# A Nanobody Against the Strands of Pectate Lyase

The surface this nanobody covers on a Streptomyces pectate lyase is a patch of beta strands bordered by loops near the start of the chain. It offers backbone groups for hydrogen bonding beside a cluster of hydrophobic side chains.

Target sequence: MIGGGAQNASDKVFQFNGAGKLTITGFHVEDFGKLARSCGNCKTRVRRTIVLSDLDATAPGKTLVGIDSNFGDTATLSRIRVTGDTRKKLTTCVRFKSNSSGKEPAELGTAADGTFCRFTSSDITYK

Starting nanobody: QVQLQESGGGLVQPGGSLRLSCSASGSLSNMVYVGWYRQALGKQRELVANIFGRDKIDYIDSVKGRFTISRDNAKNMVYLQMNSLKPEDTAVYFCNALYLINAIYLTFEGYWGQGTQVTVSS

In silico complex, binder last:
Amino acid sequence: MIGGGAQNASDKVFQFNGAGKLTITGFHVEDFGKLARSCGNCKTRVRRTIVLSDLDATAPGKTLVGIDSNFGDTATLSRIRVTGDTRKKLTTCVRFKSNSSGKEPAELGTAADGTFCRFTSSDITYK
Amino acid sequence: QVQLQESGGGLVQPGGSLRLSCSASGSLSNMVYVGWYRQALGKQRELVANIFGRDKIDYIDSVKGRFTISRDNAKNMVYLQMNSLKPEDTAVYFCNALYLINAIYLTFEGYWGQGTQVTVSS
């Protein structure tokens, strides 16, 4: 696994547990849980930045990116192409309230807020 | 910069076999993902088979038991062995590889080959 932790597609493709920045570009993911996740239950509180660009995502999939917004994590998305999500089940960005207890972190929201989940409708193309 | 080039496509009869190759310029030591994708005329590009990390291999259901993905790190080659080919396997086949290009900023960049045509027709 990589320093941020890449995993198979059944749960998380890129698990990012380290501090700093994760950038993924030029990739096509299908049949996934989360494409990228900053750590949701790590004991160390650190801020993480995720950048996703020039990606193809084919449904089924649950989430492109999940971040711990209470730690100050951010996710920036651009040039994202979504195929086959006709029932609108794919969530683009999920903000979580992370904890150090090992328990499932609470979901705070999914909207593009400009602060933590950074993208606009022009960044995502659906077909 | 990494360059990928597919080869091994062609015209084959139903039930036949082809072996696709994806050659990579440069070392495979930083390659964290490779996948074979295909795009049939008028269809969306779809995943066929992939390798995550060292040895996590997955296939879509329609090719399980017929296709085998593998790689040879010494030769910088990734392969897709296709057996028992069917007309519905007709497509342009692409390889995509994701490389760790900056360990300080944990940057992964993906590269695509140009594609190779596979046509299964009697």
């Amino acid at each position: 696994m990589i320093g941020g932790g890449a995993q198979n597609a059944s749960d998380k493709v890129f698990q990012f547990n380290g501090a700093g920045k994760l950038t993924i570009t030029g990739f096509h993911v299908e049949d996934f849980g989360k494409l990228a996740r900053s750590c949701g239950n790590c004991k160390t509180r650190v801020r993480r930045t995720i950048v996703l660009s020039d990606l193809d995502a084919t449904a089924p999939g649950k989430t492109l990116v999940g971040i711990d917004s209470n730690f100050g994590d951010t996710a920036t998305l651009s040039r994202i192409r979504v195929t086959g999500d006709t029932r609108k089940k794919l969530t683009t960005c999920v903000r979580f309230k992370s904890n150090s207890s090992g328990k499932e972190p609470a979901e705070l929201g999914t909207a593009a807020d400009g602060t933590f989940c950074r993208f606009t409708s022009s960044d995502i193309t659906y077909k | 910069q990494v360059q990928l080039q597919e080869s091994g496509g062609g015209l084959v009869q139903p039930g036949g076999s082809l072996r696709l190759s994806c050659s990579a310029s440069g070392s495979l030591s930083n390659m964290v993902y490779v996948g074979w994708y295909r795009q049939a005329l008028g269809k969306q590009r779809e995943l066929v088979a992939n390798i995550f990390g060292r040895d996590k291999i997955d296939y879509i259901d329609s090719v399980k038991g017929r296709f085998t993905i593998s790689r040879d790190n010494a030769k910088n080659m990734v392969y897709l062995q296709m057996n028992s080919l069917k007309p519905e396997d007709t497509a342009v086949y692409f390889c995509n590889a994701l490389y760790l290009i900056n360990a300080i900023y944990l940057t992964f960049e993906g590269y695509w080959g140009q594609g190779t045509q596979v046509t299964v027709s009697s």

Every structure and binding outcome here is computed, and none is measured. Numbering runs sequentially along each chain, without an antibody scheme.

At the start, Leu106, Phe108 and Gly110 in the binder's third binding loop, CDR3, pair their backbones with the target strand carrying Thr23 and Thr25. The binder's framework gathers around target His28, while CDR1 and CDR2 reach toward the target's loops. Each candidate is made from the baseline, the best design so far, and compared with it.

## CDR1 and its neighbouring loops

If we make Val32Leu and Tyr33Phe in CDR1, does predicted binding suffer? Yes, it does. In the baseline, Val32 rests against target Ile2, and Tyr33 against target Phe27. The candidate has no reliable pose, so its contacts cannot tell us which swap is responsible.

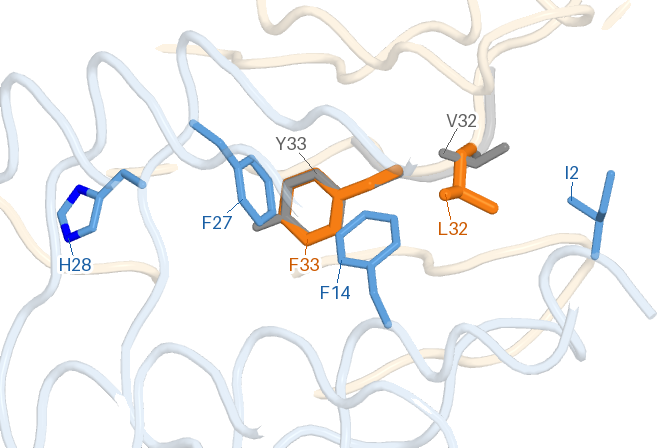
Val32Leu and Tyr33Phe, with old side chains in gray and new ones in orange, beside target Ile2, Phe14 and Phe27 in blue. Here and below, any dashes link polar atoms that lie close in one sampled model; the text counts only contacts that most of the models share.

Does pairing Tyr33Phe with Lys56Arg in CDR2 improve predicted binding? No, it stays about the same, and the baseline stands. Phe33 keeps target Phe27 and adds Ala6, while position 56 moves from target Asn8 to Gly4. Binder Leu47 gains target Ala6 and Gln7, but binder Phe52 loses target Val13, so gains and losses may cancel.

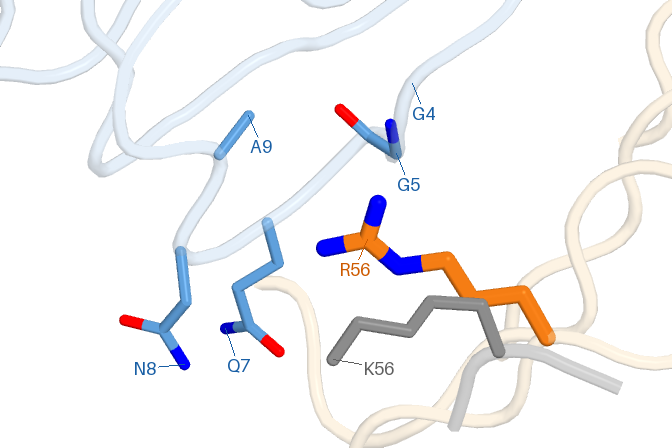
Lys56Arg near target Gly4, Gln7 and Asn8.

What is the verdict on Tyr33Phe with Phe108Ile and Glu109Arg in CDR3: tighter, looser or the same? Tighter, by prediction, and all three swaps enter the baseline. Ile108 gives up the old ring's contact with target Ile2 but keeps Phe14, Leu22, Ile24 and the backbone bonds. Arg109 only grazes target Thr25, where glutamate packs, and Phe33 again adds target Ala6. Elsewhere, binder Phe52 gains target Gly3 and Gly4, and binder Leu47 gains target Gln7. Isoleucine favors strand geometry and may suit this paired segment, though no swap can be credited alone.

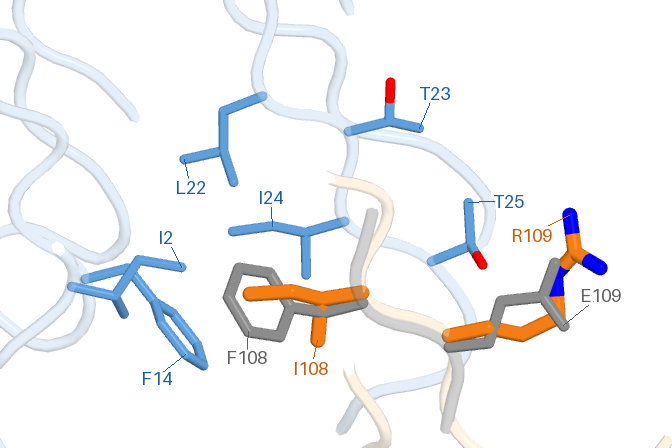
Phe108Ile and Glu109Arg beside target Phe14, Leu22, Ile24 and Thr25.

## Around the target's Phe14

Would predicted binding suffer from Phe52Ile and Asp58Thr in CDR2? Yes, it would. Phe52 lies across target Gly3, Gly4, Gly5, Val13 and Phe14, whereas Ile52 packs only against Asn8. Position 58 loses its faint touch on target Gln7, and binder Thr107 leaves target Thr23. A short, branched side chain may cover the glycine stretch less well than a flat ring.

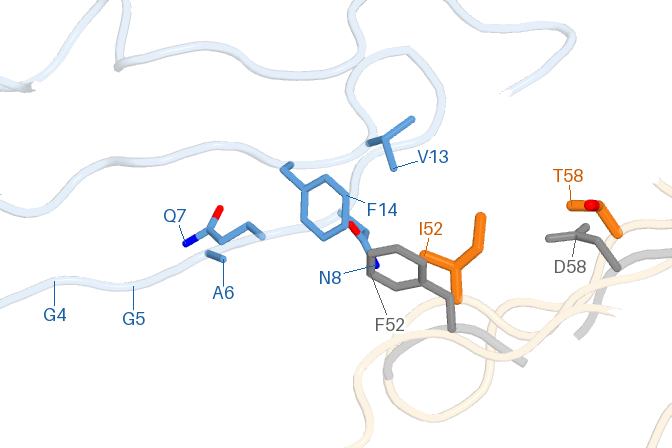
Phe52Ile and Asp58Thr with target Gly4, Gln7, Asn8 and Phe14.

Do Lys56Arg and the CDR3 swap Leu98Val make a better binder? No, predicted binding is far worse, and no dependable pose emerges. Lys56 only brushes the target, while Leu98 sits against target Phe14 and Phe27. Since Arg56 is tolerated in an earlier candidate, suspicion falls on valine, perhaps too short to reach both rings.

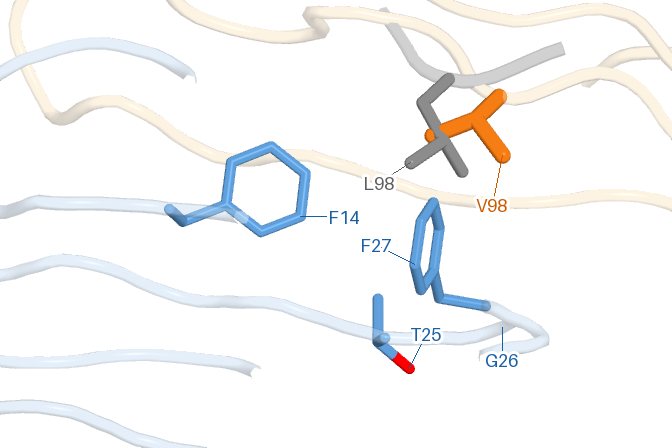
Leu98Val beside target Phe14 and Phe27.

Tighter, looser or unchanged with Phe52Tyr, Tyr105Leu and Leu106Phe? Far looser in the prediction, with the pose unresolved. In the baseline's CDR3, Leu106 nestles against target Phe16 and Leu22, and Tyr105 skims target Lys21. A ring at 106 might crowd that spot, or the new hydroxyl at 52 might lack a partner, but we cannot separate these effects.

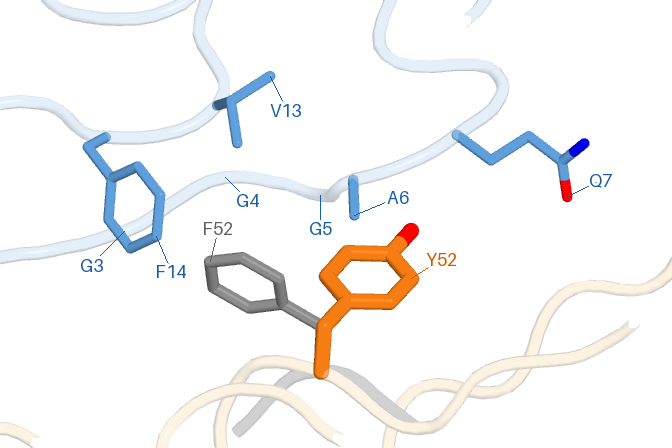
Phe52Tyr laid onto the baseline's pose, near target Gly4, Val13 and Phe14.

If Phe52His comes with Leu106Tyr, is binding expected to suffer? Yes, severely, and the candidate cannot be placed with confidence. Both swaps bring polar groups to hydrophobic contacts, one by target Val13 and Phe14, the other by target Phe16 and Leu22. Burying such groups without hydrogen bonds is a plausible cost.

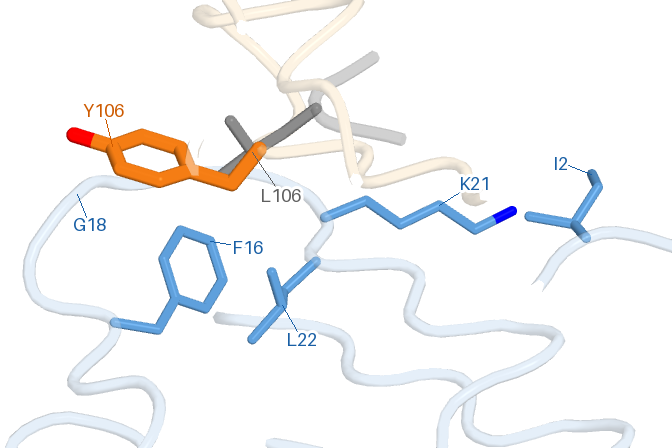
Leu106Tyr beside target Phe16, Lys21 and Leu22.

## The paired strand and CDR2

Does predicted binding rise with Asp58Gln and Ile108Trp? No, it falls steeply, leaving no trustworthy pose. Asp58 hardly meets the target, whereas Ile108 fits among target Phe14, Leu22 and Ile24. That site accommodates phenylalanine in the starting design, but tryptophan may be too large to let the backbones pair.

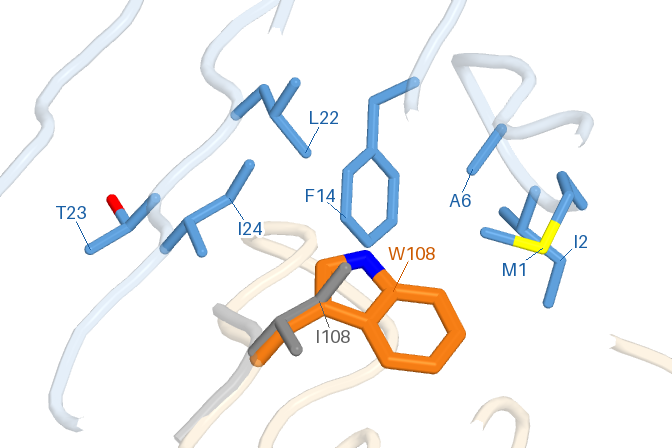
Ile108Trp among target Ile2, Phe14, Leu22 and Ile24.

How would you call Phe52Met with Gly110Arg: tighter, looser or level? Much looser, the prediction says, and the pose is uncertain. Phe52 normally covers the target's glycine stretch, and Gly110 bonds to the backbone of target Thr25. Glycine allows close approaches and unusual backbone angles, either of which arginine could spoil, though this pair alone cannot assign blame.

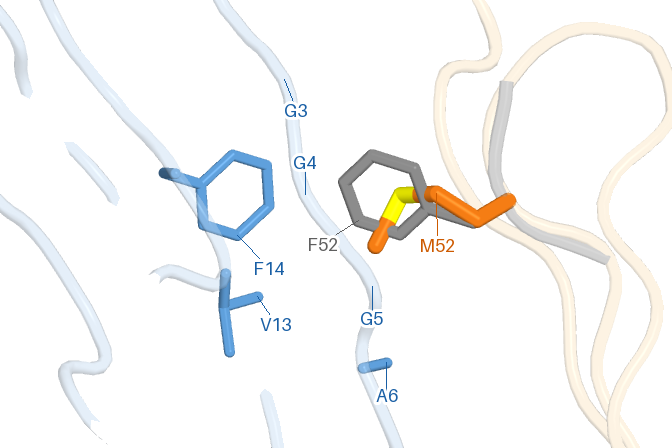
Phe52Met superimposed on the baseline's pose, with target Gly5, Val13 and Phe14.

Would Phe52Leu and Leu106Ala hurt modelled binding? Yes, it weakens. Leu52 keeps target Val13 but trades the glycines and Phe14 for Ala6 and Gln7. Ala106 keeps its backbone bond and target Leu22 but loses Phe16. Binder Arg109 gains target Thr25 as binder Thr107 loses target Thr23. Poorer coverage of the target's aromatic rings may explain the decline.

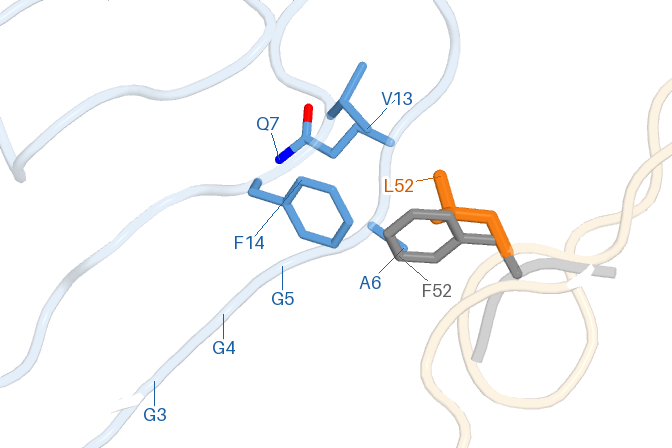
Phe52Leu near target Ala6, Gln7, Val13 and Phe14.

Is binding predicted to improve with Phe52Met and Tyr105Glu? No, it stays about level, and neither swap is kept. Met52 touches less than the ring does but retains target Gly5 and Phe14. Glu105, like tyrosine, just reaches target Lys21. Unless glutamate masks a loss, methionine is tolerated, which points to Gly110Arg in the earlier pairing.

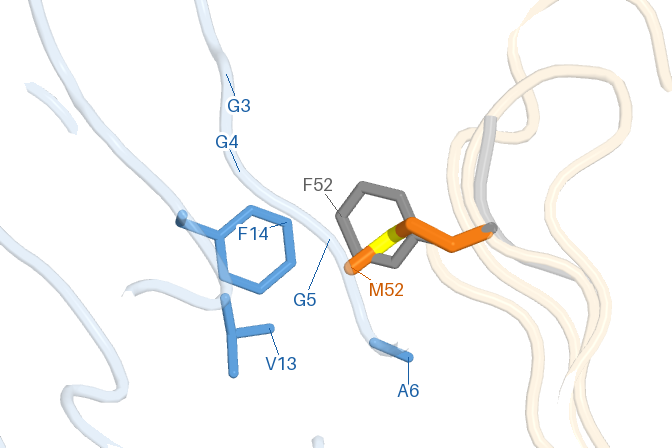
Phe52Met beside target Gly5, Val13 and Phe14.

## Along CDR3

Tighter, looser or the same for Asn96Thr and Tyr105Trp? Far looser as computed, with no convincing pose. Asn96 hydrogen-bonds to the backbone of target Gly26, and the shorter threonine may not reach it. The bulk of tryptophan near target Lys21 could also contribute.

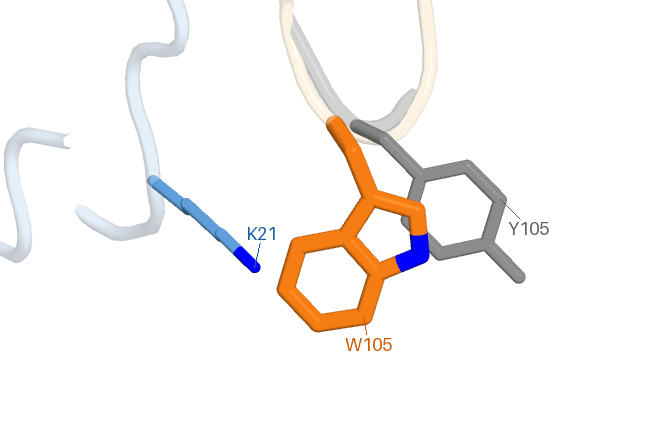
Tyr105Trp next to target Lys21.

If we combine Val32Tyr, Leu106Ala and Ile108Phe, does predicted binding suffer? Yes, greatly. Position 32 exchanges a glancing contact with target Phe14 for one with Met1. Ala106 trades target Phe16 for Ile2, and Phe108 lacks isoleucine's contact with target Ile24. The backbone pairing survives, but binder Asn96 loses its bond to target Gly26, and binder Phe52 loses target Gly3 and Gly5. Strand pairing alone appears insufficient.

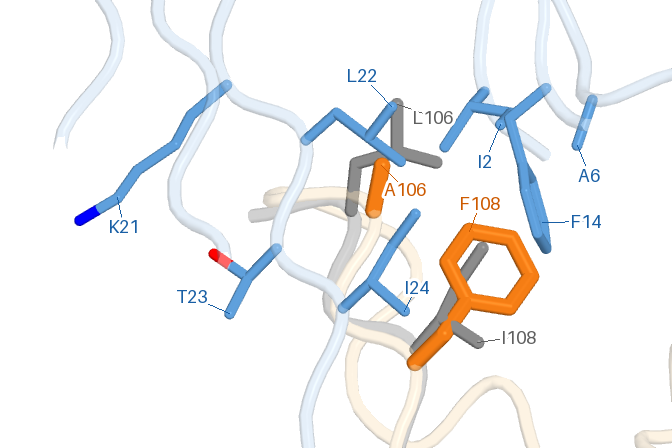
Ile108Phe and Leu106Ala with target Ile2, Phe14, Leu22 and Ile24.

Do Tyr59Gln in CDR2, Leu106Val and Thr107Val strengthen modelled binding? No, it is about the same, so the baseline stays. Position 59 loses marginal contacts with target Gln7 and Asn8. Val106 keeps target Leu22 and its backbone bond while trading Phe16 for Met1, and Val107 meets target Thr23 as the similarly shaped threonine does. Contact with target Phe16 therefore seems dispensable in some settings.

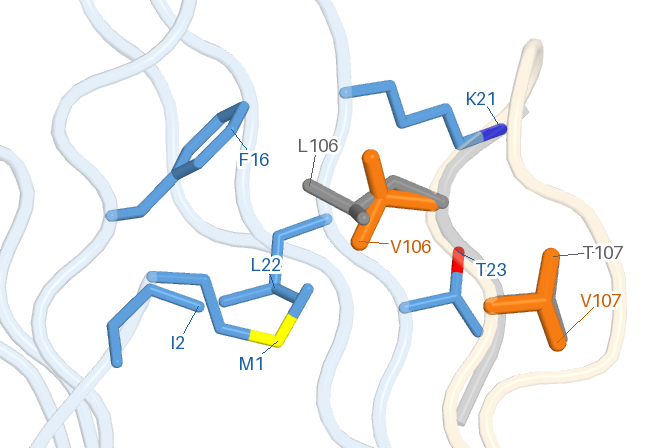
Leu106Val and Thr107Val near target Met1, Phe16, Leu22 and Thr23.

What is your verdict on Phe52Gln, Thr107Ile and Arg109Tyr? Predicted binding is much looser, and no pose is secure. Glutamine puts a polar amide where the ring meets target Val13 and Phe14, while the other swaps alter side chains beside target Thr23 and Thr25. Polarity at 52 is a recurring suspect, although it is never tested alone.

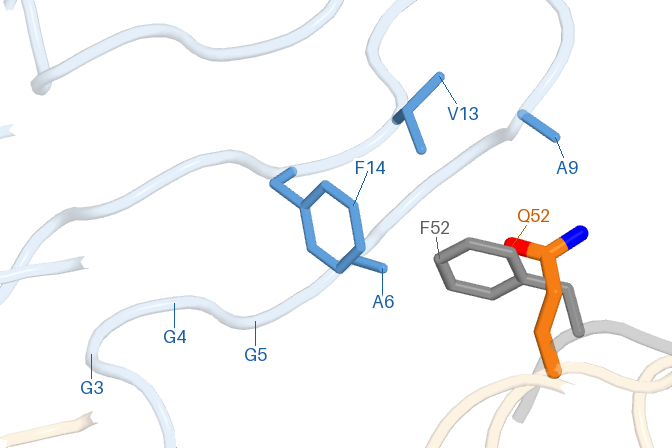
Phe52Gln beside target Gly4, Gly5, Val13 and Phe14.

Would Phe33Tyr and Gly110Ala cost us predicted binding? Yes, a great deal, along with any reliable pose. Phe33 contacts target Ala6 and Phe27, but tyrosine is accommodated there in the starting design. The likelier cause is at 110, where even a methyl group may disturb the backbone bond to target Thr25.

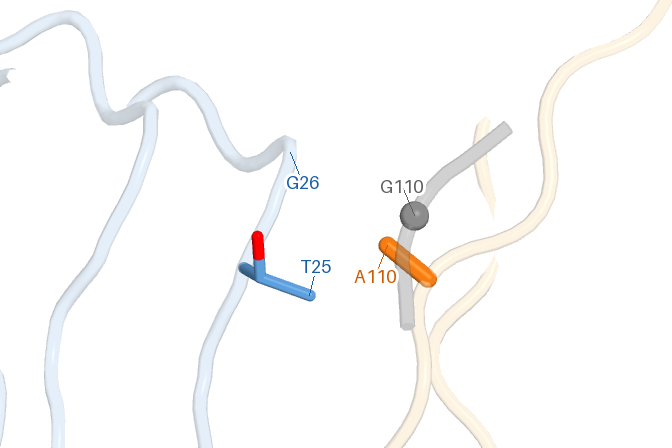
Gly110Ala beside target Thr25 and Gly26.

Do Lys56Arg and Tyr105Asp make the nanobody bind better? Yes, predicted binding goes up, and both swaps are kept. Position 56 shifts its light contacts from target Gly4 and Gln7 to Gln7 and Ala9. Asp105, like tyrosine, only grazes target Lys21. A negative charge near that lysine may help, but these faint contacts do not explain the gain, and the candidate with Glu105 merely holds level.

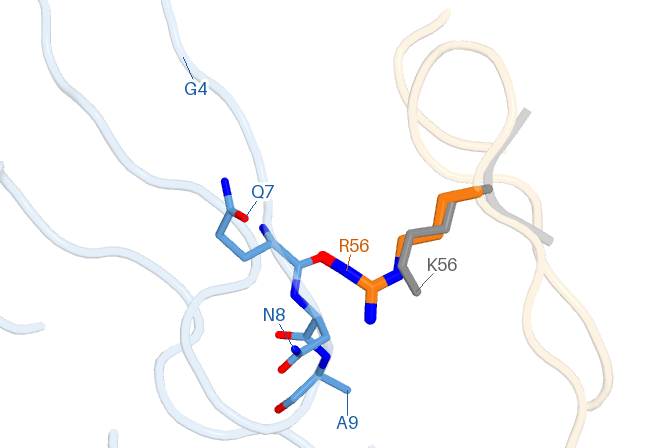
Lys56Arg near target Gly4, Gln7 and Ala9.

## The whole interface

The best design carries Tyr33Phe, Lys56Arg, Tyr105Asp, Phe108Ile and Glu109Arg. It is predicted to bind far better than the start, with moderate confidence in its modelled interface.

Final sequence: QVQLQESGGGLVQPGGSLRLSCSASGSLSNMVFVGWYRQALGKQRELVANIFGRDRIDYIDSVKGRFTISRDNAKNMVYLQMNSLKPEDTAVYFCNALYLINAIDLTIRGYWGQGTQVTVSS

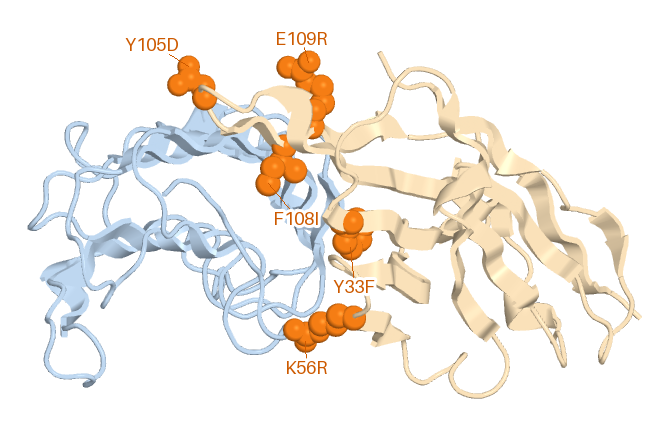
The final complex, with the target in pale blue, the binder in pale orange and side chains changed from the start as orange spheres.

So what does this target want? The predictions favor a CDR3 whose backbone pairs with target Lys21, Thr23 and Thr25, supported by medium-sized hydrophobic side chains. Binder Leu98, Leu106 and Ile108 together cover target Phe14, Phe16, Leu22, Ile24 and Phe27, with valine apparently tolerated at 106. Binder Phe33 and Phe52 extend that cover, and methionine is a possible substitute at 52.

The framework contacts are never varied. Binder Tyr37, Arg45 and Trp112 surround target His28, Arg45 forms a salt bridge with target Asp56, and binder Leu47 and Gln44 meet target Glu30 and Thr83, respectively.

Because the swaps come in groups, advice on any single binder position is an inference. The predictions favor keeping Gly110 and Asn96, and placing charge at the rim, at 56, 105 and 109. They disfavor polar or branched aliphatic side chains at 52, shortening at 98, rings or alanine at 106, and bulky aromatics at 108.